# Designing a nanobody against a DUF7344 protein

The target is a DUF7344 domain-containing protein from Natrarchaeobaculum sulfurireducens, and the sequence shown may be a single domain of it.

Target sequence: MESDSMTEHPIVDEDGLVRATCDLESLFRLLANDRRRQVAATLEAMADDCIDLEETLTAVATANGDSKADRDDWRVEFHHVHLPLFEDVGLMEYDEHTGTVRWYHCDVLTDVLSAVDADRSAVVR

Starting nanobody (VHH): EVQLVESGGGLVQAGGSLRLSCAASGSIFSTLVSGWYRQAPGKQRVVVASIFGGSRKGYSNSVKGRFTISRDNAKNTVYLQMNSLKPEDTAVYYCWLLRNNDFLYWGQGTQVTVSS

Backbone model:
Amino acid sequence: MESDSMTEHPIVDEDGLVRATCDLESLFRLLANDRRRQVAATLEAMADDCIDLEETLTAVATANGDSKADRDDWRVEFHHVHLPLFEDVGLMEYDEHTGTVRWYHCDVLTDVLSAVDADRSAVVR
Amino acid sequence: EVQLVESGGGLVQAGGSLRLSCAASGSIFSTLVSGWYRQAPGKQRVVVASIFGGSRKGYSNSVKGRFTISRDNAKNTVYLQMNSLKPEDTAVYYCWLLRNNDFLYWGQGTQVTVSS
Repeated sequence: MESDSMTEHPIVDEDGLVRATCDLESLFRLLANDRRRQVAATLEAMADDCIDLEETLTAVATANGDSKADRDDWRVEFHHVHLPLFEDVGLMEYDEHTGTVRWYHCDVLTDVLSAVDADRSAVVR
Repeated sequence: EVQLVESGGGLVQAGGSLRLSCAASGSIFSTLVSGWYRQAPGKQRVVVASIFGGSRKGYSNSVKGRFTISRDNAKNTVYLQMNSLKPEDTAVYYCWLLRNNDFLYWGQGTQVTVSS
């Protein structure tokens, strides 16, 4: 029985740019976690659409002051818990062979991050 | 708290060049991502150039080979050198900075208009 029927797919906008289809309810659920918000803000700010995942995860861990052990735990947690959530909403596609993610930009994401930033300014305008 | 002021925009003929500057009121040393996005009238924003971790440069396909991003930590300034400008590059250009994964700042923007 297939369980993958809810995966979001990217679309091409009227200018030919490849974008995520951003269901607002799904974005609020995704962004209810502080570390997911930090990853999302980092990737959305980049011009590249193909980005090294481990370098990104390290940057988030470093910004939070993680020890080396906590960084290792963070990497495991991301791959097992968070990555599937990002893929399900259509914001990223992970290539395990290269260790890179393809990030799909979503203008709604920036707006949602600004609106959800009631907690310690994870997003600023 | 960081404030950003963009400058260097203007009217230019197709094929011309402009250099945009983004002056920050505080140190940009701790900036994780610095970059430029643009927004044309009635269009969504597009991130056109970025620097990750202080050194890794990225460009959207529409500007690759024509635009060069750079930053000068001593002057707390991020630059965008724009060459071979096309009418399609007409937009308001904004710089933005993500500091310590926590704070995304952007300025008021500078208008770039490319006439054919």

Residues are numbered sequentially along each chain, without an antibody numbering scheme. The target's site includes helical stretches at R37–A45 and E55–N64, with the M46–D48 loop and the strand residues C50 and I51 between them. G65 and the helical L113 and D117 complete it.

All structures and binding effects here are computed estimates, which only experiments could confirm. Each candidate makes changes to the nanobody and is compared with the best design so far.

## The binder's CDR loops

What happens with L32F in CDR1 and G58S in CDR2?

Result: The pair is predicted to be very damaging. Binder L32 rests against target A59, while G58 only grazes target A47 and D48. The candidate has no reliable pose. Both changes add bulk, so crowding is possible, but neither can be singled out.

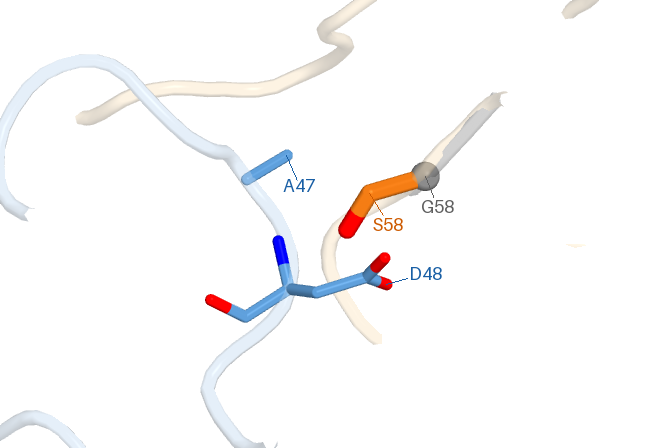
G58S near target A47 and D48, overlaid on the earlier pose, with the old side chain gray, the new one orange and target residues blue. Throughout, dashed lines are the polar contacts of just the one model drawn; only those that persist from model to model count as bonds in the text.

How do N101S and L104Q in CDR3 fare?

Result: This candidate is far less likely to bind, by the model. Neither original residue holds a steady contact with the target, yet the model cannot place the altered nanobody with confidence. The contacts do not explain this loss.

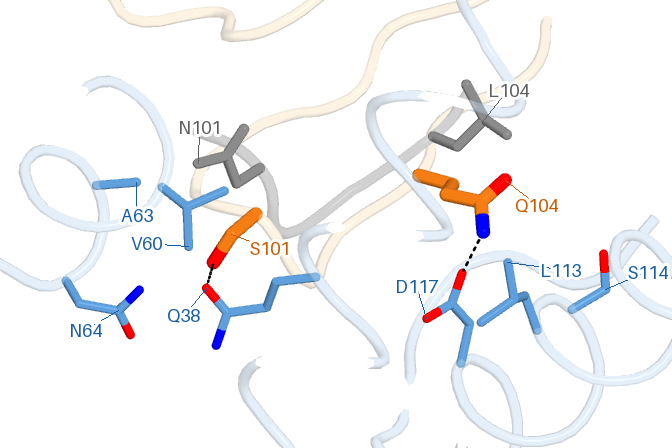
N101S and L104Q, with target residues including Q38, N64 and D117.

What about R56G in CDR2 with D102L in CDR3?

Result: The combination is predicted to be severely damaging. Binder R56 forms a salt bridge with target E55, D102 merely brushes target Q38, and no dependable pose remains once both are replaced. Glycine offers E55 no side chain and may loosen CDR2, though its effect is not isolated.

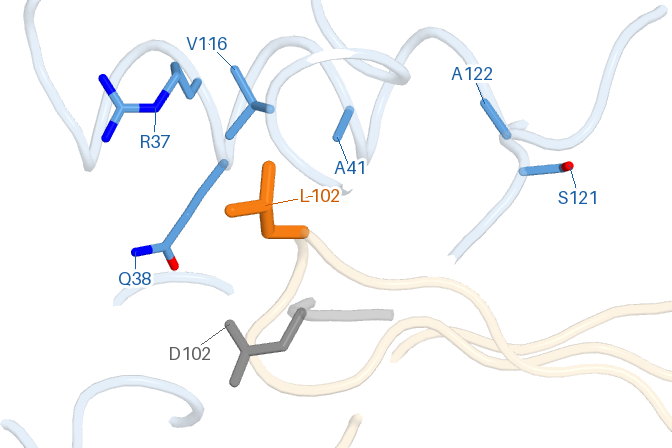
D102L beside target R37, Q38 and A41.

How does CDR2 respond to F52Y and K57R?

Result: By the model, binding becomes much less likely. Binder F52 lies against target M46, E55 and A59, whereas K57 has no stable partner. The new complex is too uncertain to read. Tyrosine's hydroxyl may fit poorly in this largely nonpolar patch, but the arginine could also contribute.

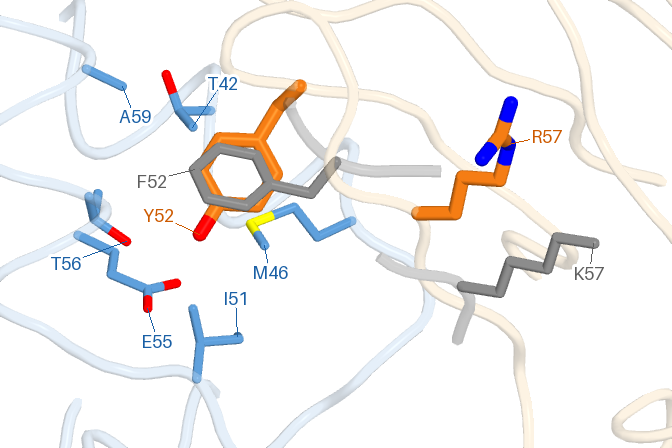
F52Y and K57R, with target M46, E55 and A59 among the residues drawn.

What follows from V33I in CDR1 and F52G in CDR2?

Result: These changes are predicted to be highly damaging, and no credible pose emerges. Binder V33 contacts target A45 and M46, so both changes alter the packing around M46. Glycine probably leaves a gap where the F52 ring sits, while isoleucine needs more room than valine.

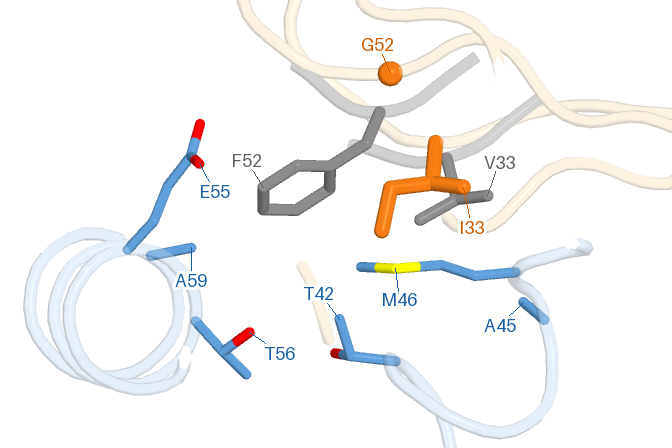
F52G and V33I, overlaid on the earlier pose, near target A45, M46 and A59.

What if V33L is paired with L98F in CDR3?

Result: The model makes this candidate far less likely to bind and cannot settle on a pose. Binder V33 meets target A45 and M46, and L98 meets target A41 and T42. Both replacements are larger hydrophobic residues, which suggests limited room along this helix at one position or both.

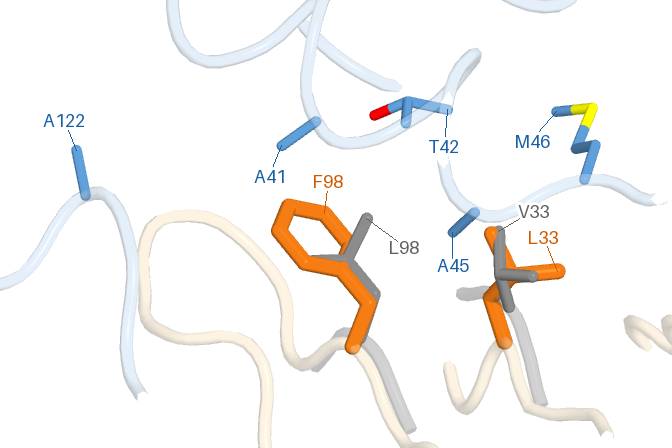
V33L and L98F, overlaid on the earlier pose, by target A41, T42, A45 and M46.

## The target's helical faces

What do F52L and D102L do together?

Result: They are predicted to be advantageous, and both are carried forward. Binder L52 keeps the contacts with target M46, E55 and A59 and adds T56. L102 packs against target R37 and Q38, where aspartate only skimmed Q38. Leucine plausibly suits the carbon-rich stems of these polar residues.

The pose also shifts. Binder L32 gains target Q38 and V60, and R56 lies closer against E55, while binder Q44, V47 and L98 lose target D107, M46 and T42, respectively. Neither leucine earns the credit alone, but the presence of D102L here points to R56G as the likelier problem in that earlier pair.

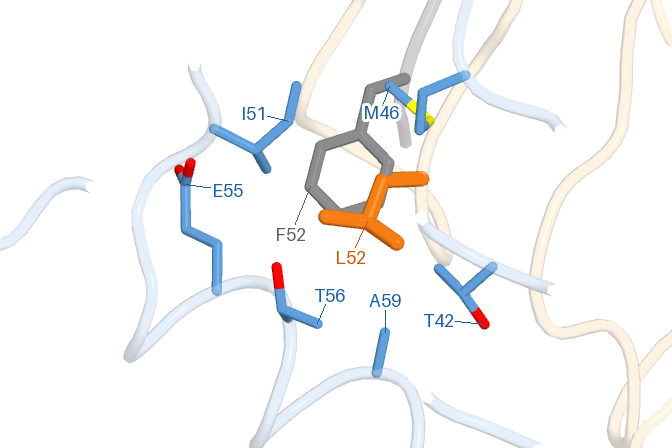
F52L among target M46, E55, T56 and A59.

Where do L32S in CDR1 and Y59E in CDR2 lead?

Result: Binding is much less likely, by the model, and the placement becomes unreliable. Binder L32 now nestles against target Q38, V60 and A63, a surface that small, polar serine would probably cover poorly. Binder Y59 only skirts target A47 and D48, but glutamate there might be repelled by D48.

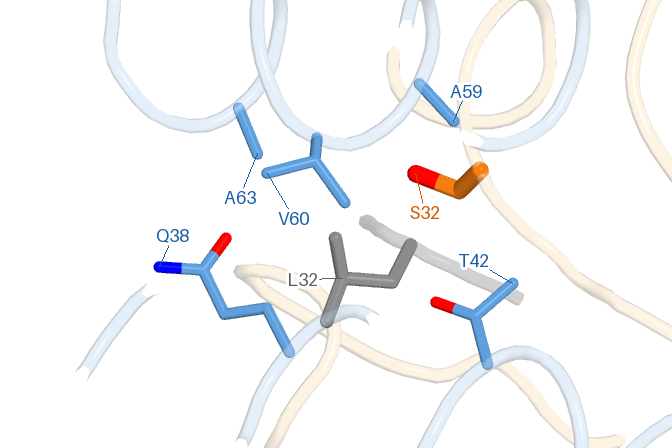
L32S near target Q38, V60 and A63.

How does the design respond to R56P and L102V?

Result: The prediction is that they are very damaging, with no trustworthy pose. Binder R56 packs and forms a salt bridge with target E55, and hydrogen-bonds to the backbone of target C50. Proline cannot supply these polar bonds and may distort CDR2. Valine, being shorter than L102, may also fall short of target R37 and Q38.

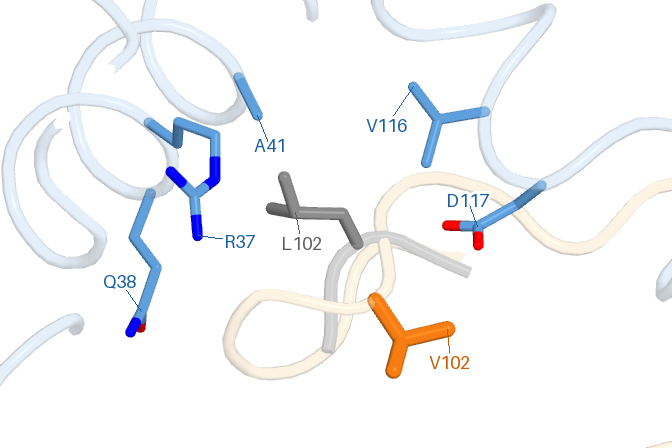
L102V beside target R37, Q38 and A41.

What is the effect of F103V and L104F in CDR3?

Result: They are predicted to be tolerated, with little net change, and are not kept. Binder F103 lightly touches target V116, D117 and R120, whereas valine grazes only D117. F104 trades leucine's faint contacts with target D117, R120 and S121 for packing against A45. This edge of the interface seems to accept different hydrophobic shapes.

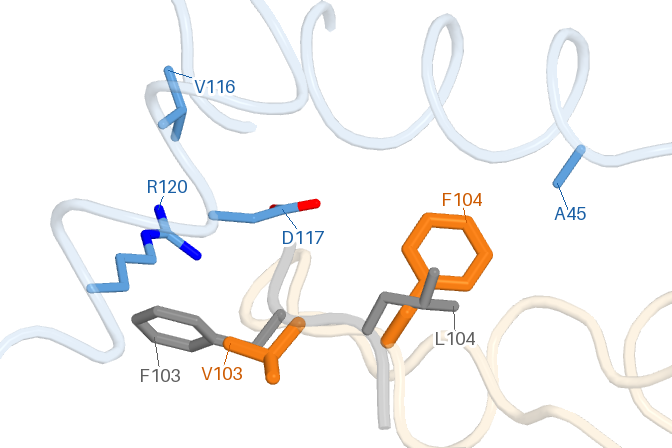
F103V and L104F with target A45, V116, D117 and R120.

## The A47–D48 loop and the area around A63

What comes of S50E and G54A in CDR2?

Result: The candidate is more likely to bind, by the model, and becomes the best design so far. Binder S50 touches target M46 and hydrogen-bonds to the backbone of A47. E50 retains both interactions, packs against A47 and also bonds to the backbone of D48, while binder R56 gains a salt bridge with D48.

Glutamate's longer reach probably lets it accept hydrogen bonds from the loop's backbone NH groups, despite the acidic side chain nearby. Binder position 54 has no lasting target contact before or after, although alanine could help by stiffening CDR2.

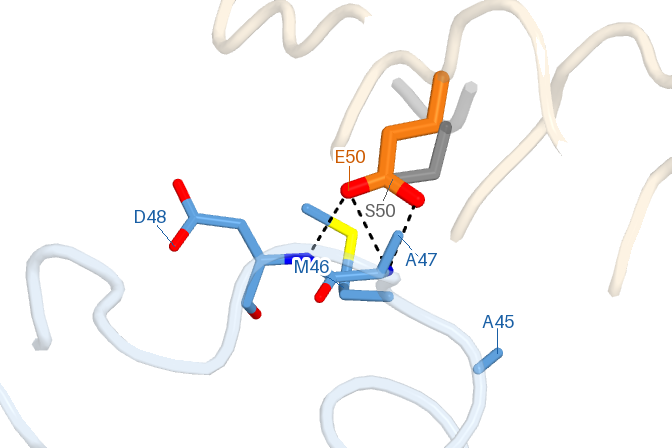
S50E beside target A45, M46, A47 and D48.

What do N100L and F103R bring to CDR3?

Result: This pair is predicted to be advantageous and is carried forward. Binder N100 hydrogen-bonds to target N64 and the backbone of A63; leucine instead packs against both and against Q38. Binder F103 leans on target R120 at this stage, but R103 finds no steady partner. Elsewhere, binder L102 gains target A41 and L32 loses Q38.

Nonpolar coverage may be worth more here than hydrogen bonds that water can also provide. Still, the two changes are not tested apart.

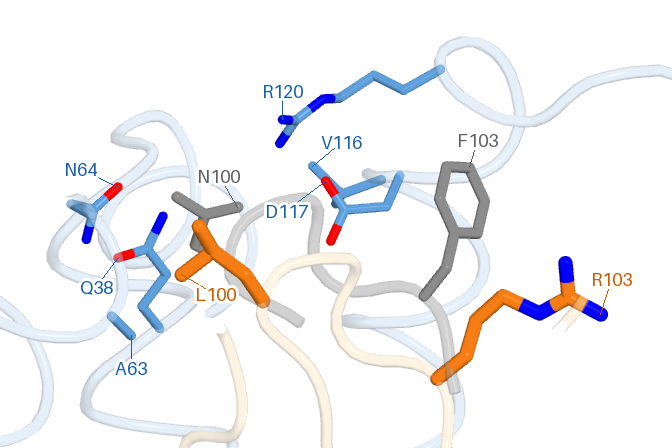
N100L and F103R, with target Q38, A63, N64 and R120 among those drawn.

How do F29L in CDR1 and R56T in CDR2 compare?

Result: The changes are predicted to be tolerated, offering no clear gain, and are left behind. Binder position 29 only brushes target T62 and A63 with either side chain, and leucine loses a faint touch on G65. T56 gives up arginine's salt bridges with target D48 and E55, but still packs against E55 and hydrogen-bonds to it. Considered alongside glycine and proline, this suggests that a polar partner for E55 may matter more than positive charge.

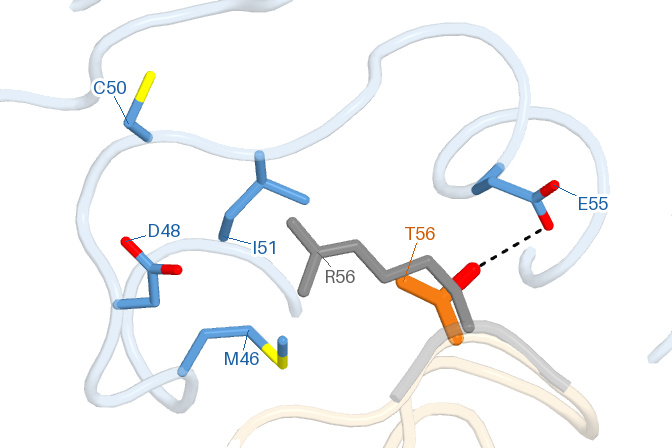
R56T near target D48, C50 and E55.

## Around target A41, A45 and A59

What happens when G53V in CDR2 accompanies W96L in CDR3?

Result: The model rates binding as far less likely. V53 presses against target A59, which glycine hardly reaches, but L96 loses tryptophan's contact with target A45. Binder E50 also loses its bond to the D48 backbone, and L102 loses target A41. A missing broad ring, or a branched residue straining CDR2, could be unsettling the wider interface.

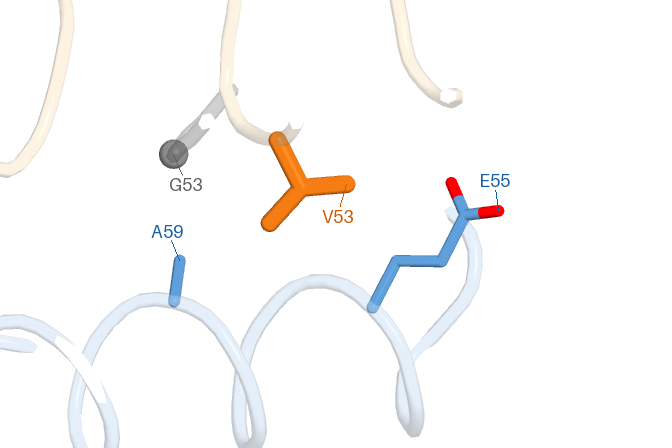
G53V beside target E55 and A59.

What about L52F together with L100I?

Result: They are predicted to be strongly damaging. Binder F52 keeps all of leucine's partners and adds target I51, while I100 holds target Q38 and A63 but loses N64. Binder L32 regains Q38, and E50 loses its bond to the D48 backbone. The larger ring may displace CDR2, or isoleucine's branching may fit less well. Touching additional residues does not ensure a better fit.

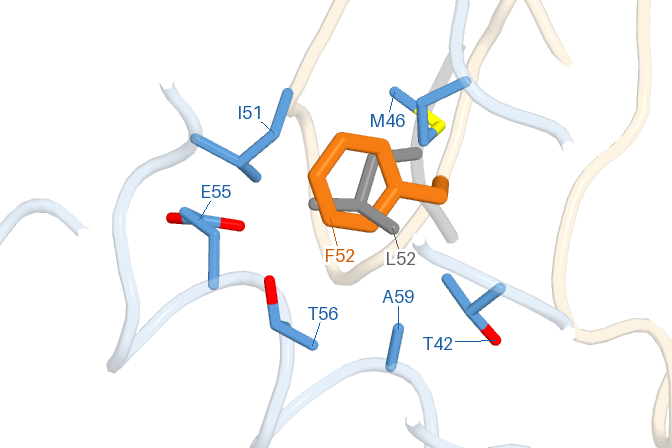
L52F among target M46, I51, E55, T56 and A59.

How does the nanobody fare with L52T and L98E?

Result: It is much less likely to bind, by the model, and cannot be placed reliably. Binder L52 covers target M46, E55, T56 and A59, and L98 rests on target A41. Threonine is smaller and more polar, and glutamate would bring a charge against alanine's methyl group, so either could undermine the hydrophobic packing.

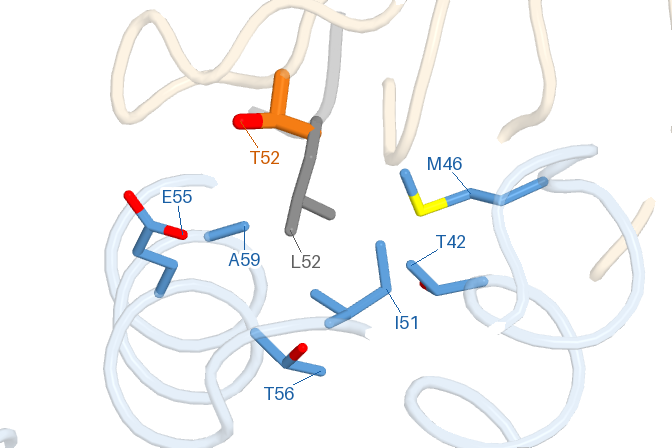
L52T, overlaid on the earlier pose, near target M46, E55, T56 and A59.

## The interface as a whole

The best design overall carries S50E, F52L, G54A, N100L, D102L and F103R. By the model, it is far more likely to bind than the starting nanobody, and its interface is predicted with confidence.

Final sequence: EVQLVESGGGLVQAGGSLRLSCAASGSIFSTLVSGWYRQAPGKQRVVVAEILGASRKGYSNSVKGRFTISRDNAKNTVYLQMNSLKPEDTAVYYCWLLRLNLRLYWGQGTQVTVSS

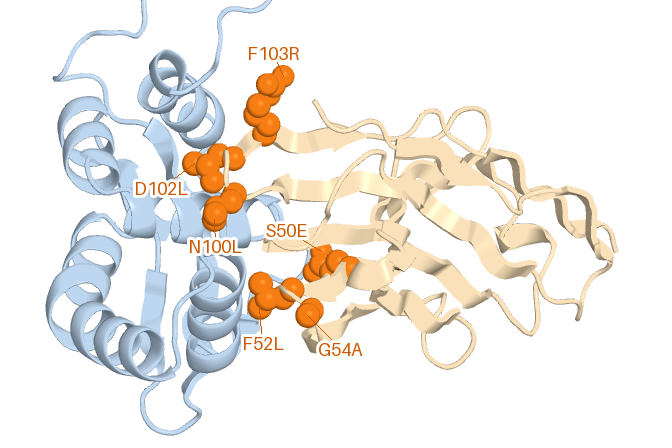
The final complex, with the target pale blue, the binder pale orange and side chains that differ from the start as orange spheres.

The predictions favor closely fitting hydrophobic side chains along the target's helices. Binder L52 covers target M46, E55, T56 and A59; L100 covers Q38, A63 and N64; and L102 covers R37, Q38 and A41. Binder L32, V33, W96 and L98 support them against target V60, T42 and M46, A45, and A41, respectively, while framework V47 meets target A47.

At the target's A47–D48 loop, the predictions favor a backbone hydrogen-bond acceptor with the reach of binder E50. Binder position 56 appears to need a polar partner for target E55: arginine, which also reaches D48, or threonine. Binder positions 29 and 103 look more permissive.

Because every change comes paired, the cautions are inferences. The predictions argue against glycine or proline at binder position 56, aromatic, polar or very small residues in place of L52, and extra bulk at 32, 33 or 98. They also favor keeping W96 and avoiding polar or charged replacements for L32 and L98.